The target was a glutaredoxin from Negativicutes: MKNIKIFILHGCPYCHNAMKAWKELTAQEAYQGMTAEWIYEDEHPESAKGFDHYYCPSIFVDETKVYEAHPGDSYEVTAEKVREALNLAR

The starting design was an 87-residue minibinder: SWKKYIKKVEELLEEFKKLEGDKETQYKRMLEIHEEILEIEQEALELVKDDPEEEKEVRQYFKEAIIRLYAEAFAKLGSFPEKLLNQ

The site included the target's stretch from Leu9 to His16, its acidic run of Glu41, Asp42 and Glu43, and its loop residues His53, Tyr54 and Tyr55. Every structure and outcome here was computed, and nothing was measured. Each round made one swap in the parent sequence, the best binder up to that point.

The first round made p.Tyr70Glu in the binder's third helix, where the tyrosine lay against target Leu9, His10, Cys12 and Asp42. The variant was predicted to perform far worse than the parent sequence, and no reliable placement emerged. Glutamate probably suffered from both losing the ring and bringing negative charge near target Asp42.

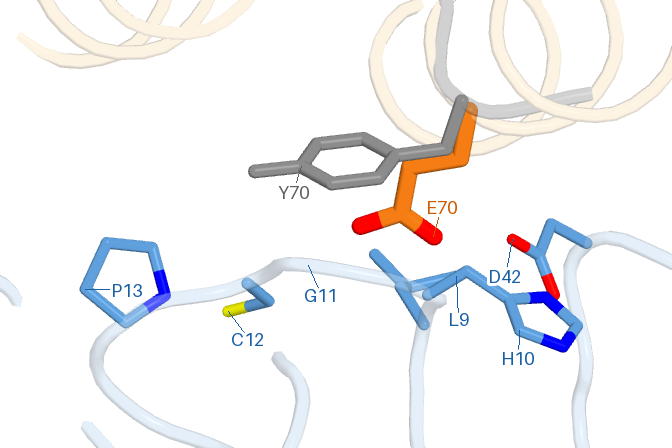
The p.Tyr70Glu variant on the parent's pose near target Leu9 to Pro13 and Asp42, with the old side chain gray, the new orange and target residues blue. The close-ups each come from a single predicted structure, whose polar contacts are dashed; the text goes by what most predictions agree on, which may be fewer bonds.

In the same helix, p.Arg59Ile replaced an arginine that touched target Tyr54 and hydrogen-bonded to Tyr55. The variant behaved as a compromised binder in the model. Isoleucine kept only the Tyr54 contact, apparently too short to reach both rings.

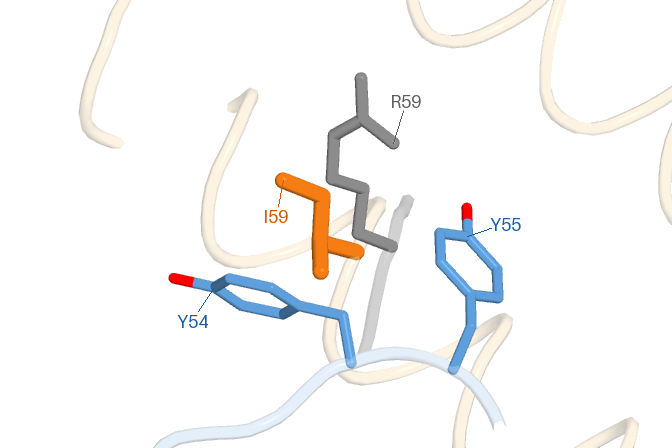
Swap p.Arg59Ile beside target Tyr54 and Tyr55.

Next, p.Ile66Lys changed a third-helix residue that only grazed target Leu9. Predicted engagement was greatly reduced, and the model settled on no convincing complex. So light a contact hardly explained this; charge may have been costly in hydrophobic surroundings.

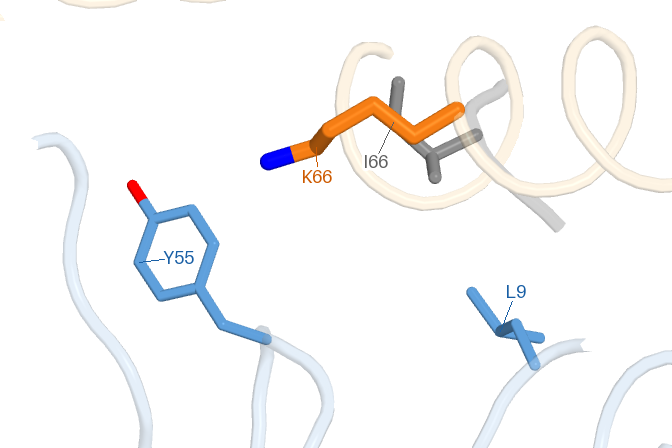
Swap p.Ile66Lys near target Leu9 and Tyr55.

Further along that helix, p.Phe74His exchanged a ring resting on target His10 and Glu43. With this swap the modelled complex strengthened, and His74 entered the parent sequence. Histidine kept the His10 contact and hydrogen-bonded to target Asp42, suggesting that a polar ring suited this acidic edge.

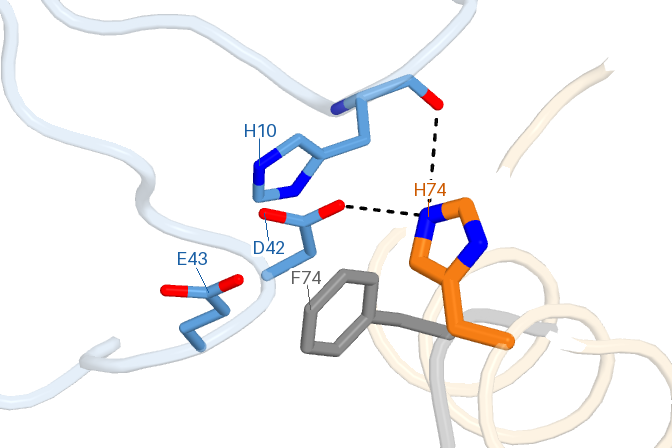
Swap p.Phe74His with target His10, Asp42 and Glu43.

With p.Tyr70Leu came a return to the tyrosine, now touching target Leu9, His10 and Cys12. In predicted binding this was a large step backward, with no trustworthy pose. Since both glutamate and leucine fared badly, the position seemed to need tyrosine's broad ring or its hydroxyl, beyond mere hydrophobicity.

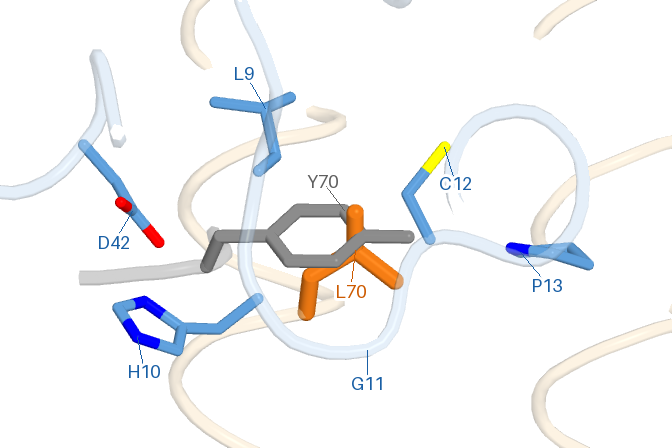
Swap p.Tyr70Leu near target Leu9 to Pro13 and Asp42.

Also in the third helix, p.Ala71Arg lengthened a side chain that just brushed target Asp42. Predicted binding rose, and Arg71 was carried forward. Arginine hydrogen-bonded to the backbone of target Asp42 and Glu43 and lay against Asp42 and Pro45, although binder Ile67 lost contact with target Glu41. A long, positive hydrogen-bond donor plausibly complemented this acidic loop.

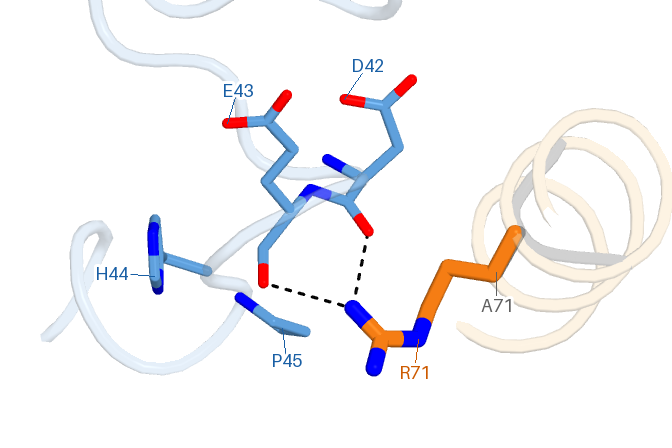
Swap p.Ala71Arg alongside target Asp42 to Pro45.

In the second helix, p.Glu35Tyr replaced a glutamate that leaned on target Tyr14 and hydrogen-bonded to it. The variant was predicted to perform far worse than the parent sequence. The new ring scarcely met Tyr14, and binder Arg71 lost its bond to the target Glu43 backbone. The bulkier residue may have shifted the binder's seating.

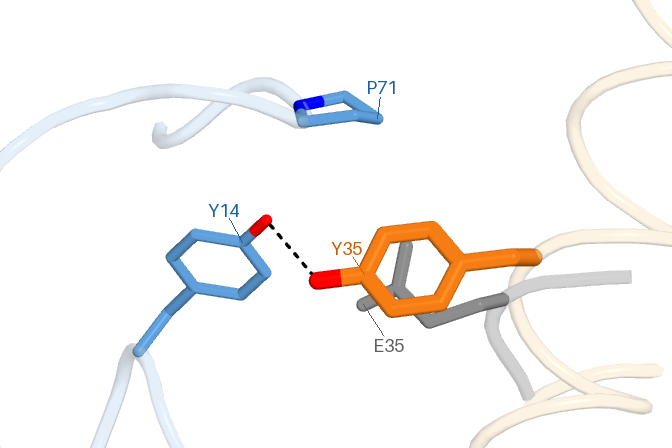
Swap p.Glu35Tyr near target Tyr14 and Pro71.

The swap p.Lys18Asn altered a first-helix residue with no lasting target contact. In the model, this binder was about equivalent to the parent sequence, which was retained. Asparagine made no lasting contact either, consistent with a position outside the interface.

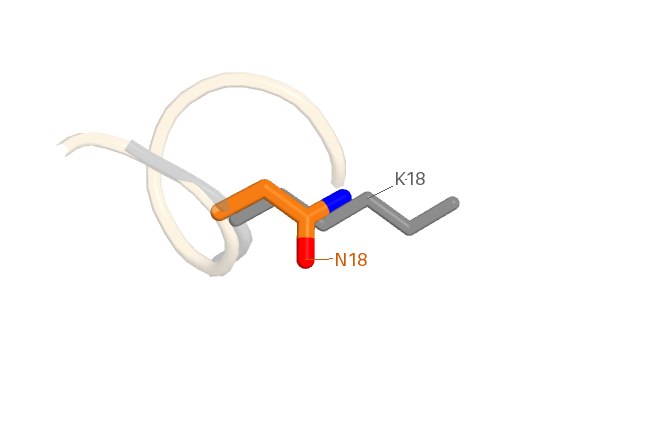
Swap p.Lys18Asn, with no target residue close enough to draw.

In the binder's C-terminal loop, p.Glu82Lys reversed a charge that lightly touched target His16. Predicted engagement was comparable, and the swap was not kept. Lysine found no stable partner, so the original contact had probably contributed little.

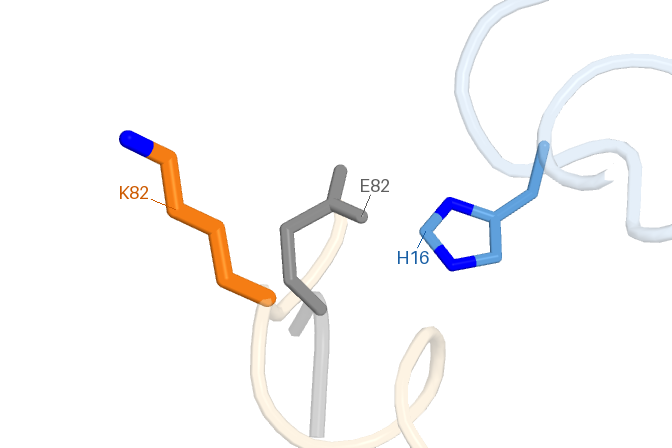
Swap p.Glu82Lys near target His16.

In that loop, p.Phe80Tyr added a hydroxyl to a ring lying on target Gly11. The modelled complex strengthened, and Tyr80 joined the parent sequence. The ring stayed on Gly11, while binder Tyr27 gained packing and a backbone hydrogen bond there, and binder Ile67 regained target Glu41. Some contacts disappeared, including binder Glu35's bond to target Tyr14, so that bond was evidently dispensable. The benefit seemed indirect, since the new hydroxyl showed no bond to the target.

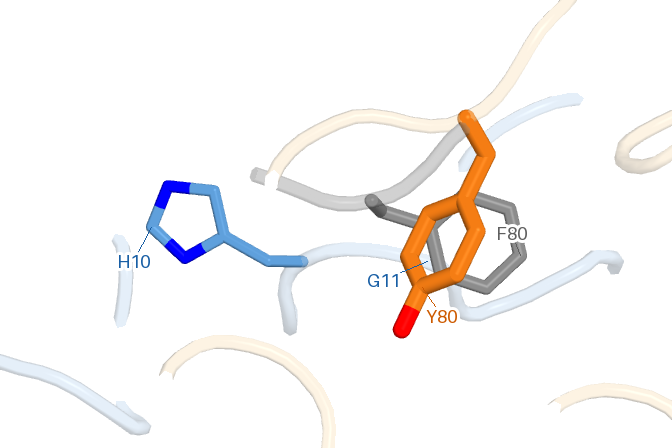
Swap p.Phe80Tyr beside target His10 and Gly11.

Back in the second helix, p.Leu38Gly removed a side chain nestled against target Tyr55. For predicted binding, this was a step backward. Glycine made no persistent contact, and binder Asn86 lost its hydrogen bond to target Lys20. Lost hydrophobic cover and glycine's tendency to loosen helices could both have contributed.

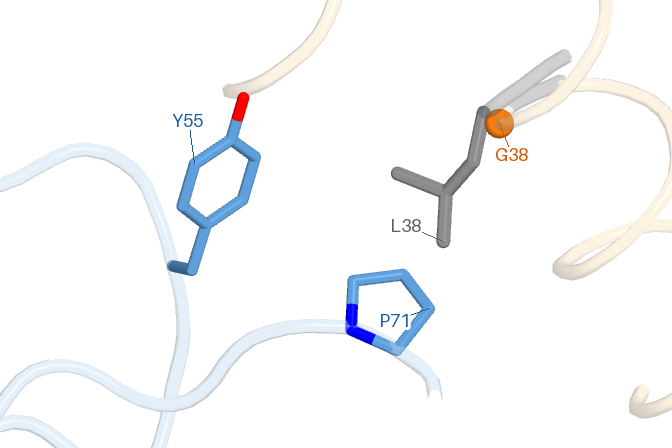
Swap p.Leu38Gly near target Tyr55 and Pro71.

The third-helix swap p.Lys63Glu replaced a lysine that formed a salt bridge with target Glu41, hydrogen-bonded to the His53 backbone and lay against Tyr54. Predicted binding dropped steeply, leaving no dependable pose. Glutamate would be expected to repel target Glu41 and could not donate the backbone hydrogen bond.

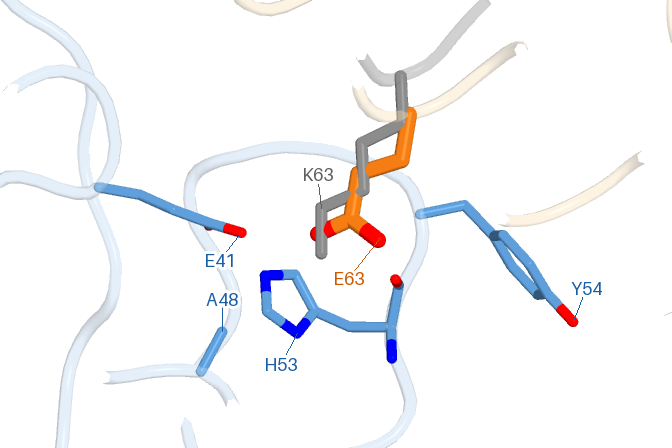
Swap p.Lys63Glu among target Glu41, Ala48, His53 and Tyr54.

Then p.Tyr80Trp enlarged the loop ring sitting on target Gly11. The variant was predicted to perform on par with the parent sequence, so tyrosine stayed. Tryptophan held no steady contact, but binder Glu82 bonded to the target Gly11 backbone and binder Leu85 to target His16, while other loop contacts vanished. The loop apparently compensated by rearranging.

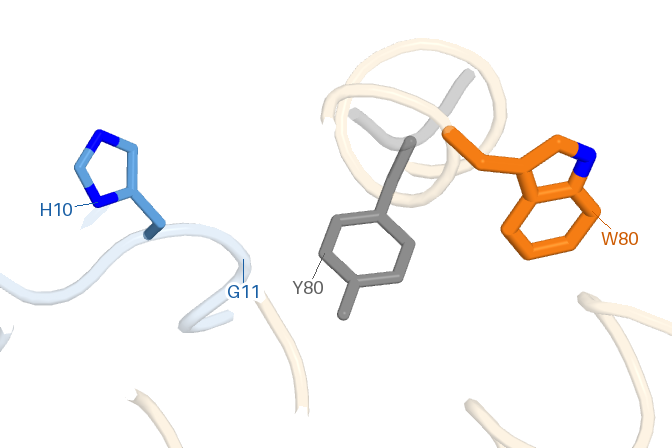
Swap p.Tyr80Trp near target His10 and Gly11.

In the second helix, p.Tyr27Glu replaced the ring that covered target Gly11 and hydrogen-bonded to its backbone. The model showed a severely compromised binder. Glutamate lost hold of the target, and binder Tyr70 also left Gly11, despite new contacts elsewhere with target Tyr14. Glycine's exposed backbone probably favored a flat ring with a hydrogen-bonding hydroxyl.

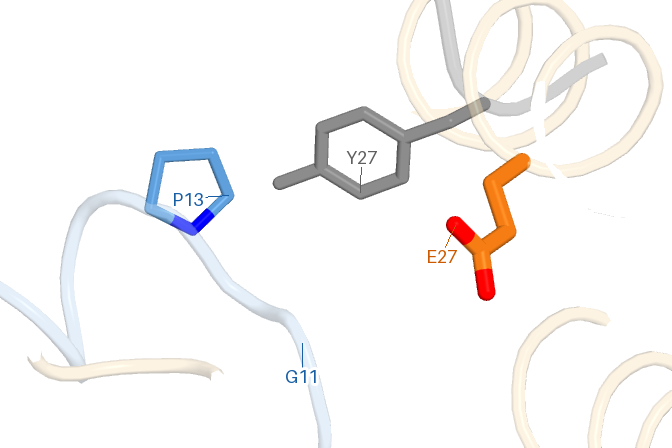
Swap p.Tyr27Glu near target Gly11 and Pro13.

With p.Arg59Tyr, the arginine spanning target Tyr54 and Tyr55 was changed again. Predicted engagement was comparable, and arginine was retained. Tyrosine lay against both rings without the hydrogen bond. Taken with the isoleucine result, this suggested that reaching both tyrosines mattered more than charge or that bond.

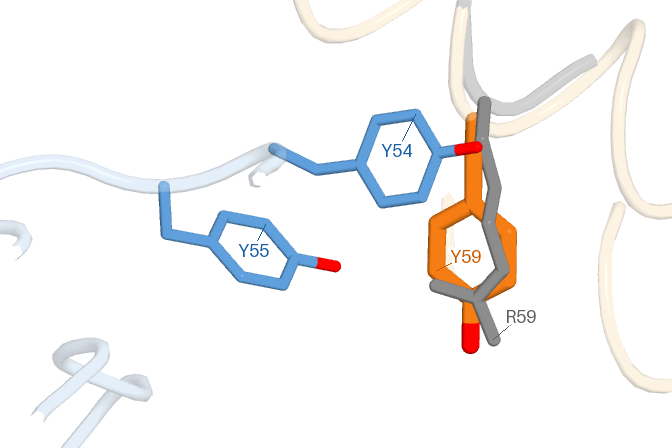
Swap p.Arg59Tyr beside target Tyr54 and Tyr55.

The swap p.His74Lys replaced the third-helix histidine, which by then contacted only target His10. The modelled complex weakened. Lysine kept that contact and formed a salt bridge with target Glu43, but binder Ile67 lost target Glu41 and binder Asn86 lost target Lys20. A compact polar ring seemingly fitted better than either phenylalanine or a flexible cation, even one with a charge partner.

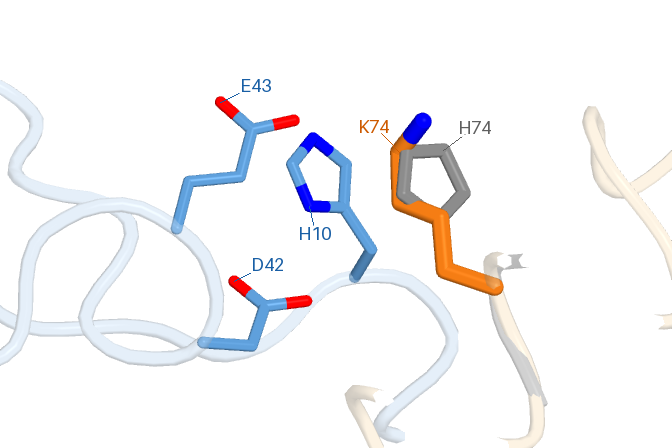
Swap p.His74Lys with target His10, Asp42 and Glu43.

The best design overall carried p.Ala71Arg + p.Phe74His + p.Phe80Tyr and was predicted to bind far better than the start, with a confidently modelled interface: SWKKYIKKVEELLEEFKKLEGDKETQYKRMLEIHEEILEIEQEALELVKDDPEEEKEVRQYFKEAIIRLYREAHAKLGSYPEKLLNQ

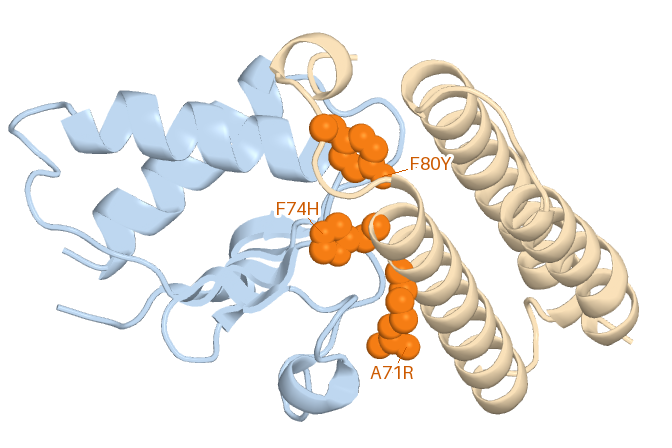
The whole final complex, with the target pale blue, the binder pale orange and the changed side chains as orange spheres.

Overall, the predictions favored aromatic cover over the target's Leu9 to Cys12 loop, supplied by binder Tyr27 and Tyr70, with His74 against target His10 and tyrosine or tryptophan at binder position 80. Along the target's acidic run they favored positive hydrogen-bond donors: binder Lys63 at target Glu41 and binder Arg71 at target Asp42. The target's Tyr54 and Tyr55 were best served by arginine or tyrosine at binder position 59, with binder Leu38 packed alongside.

On the binder, the predictions argued against glutamate at 27, 63 or 70, smaller side chains at 38, 59 or 70, tyrosine at 35, and lysine at 66 or 74. Positions 18 and 82 tolerated the swaps tried there.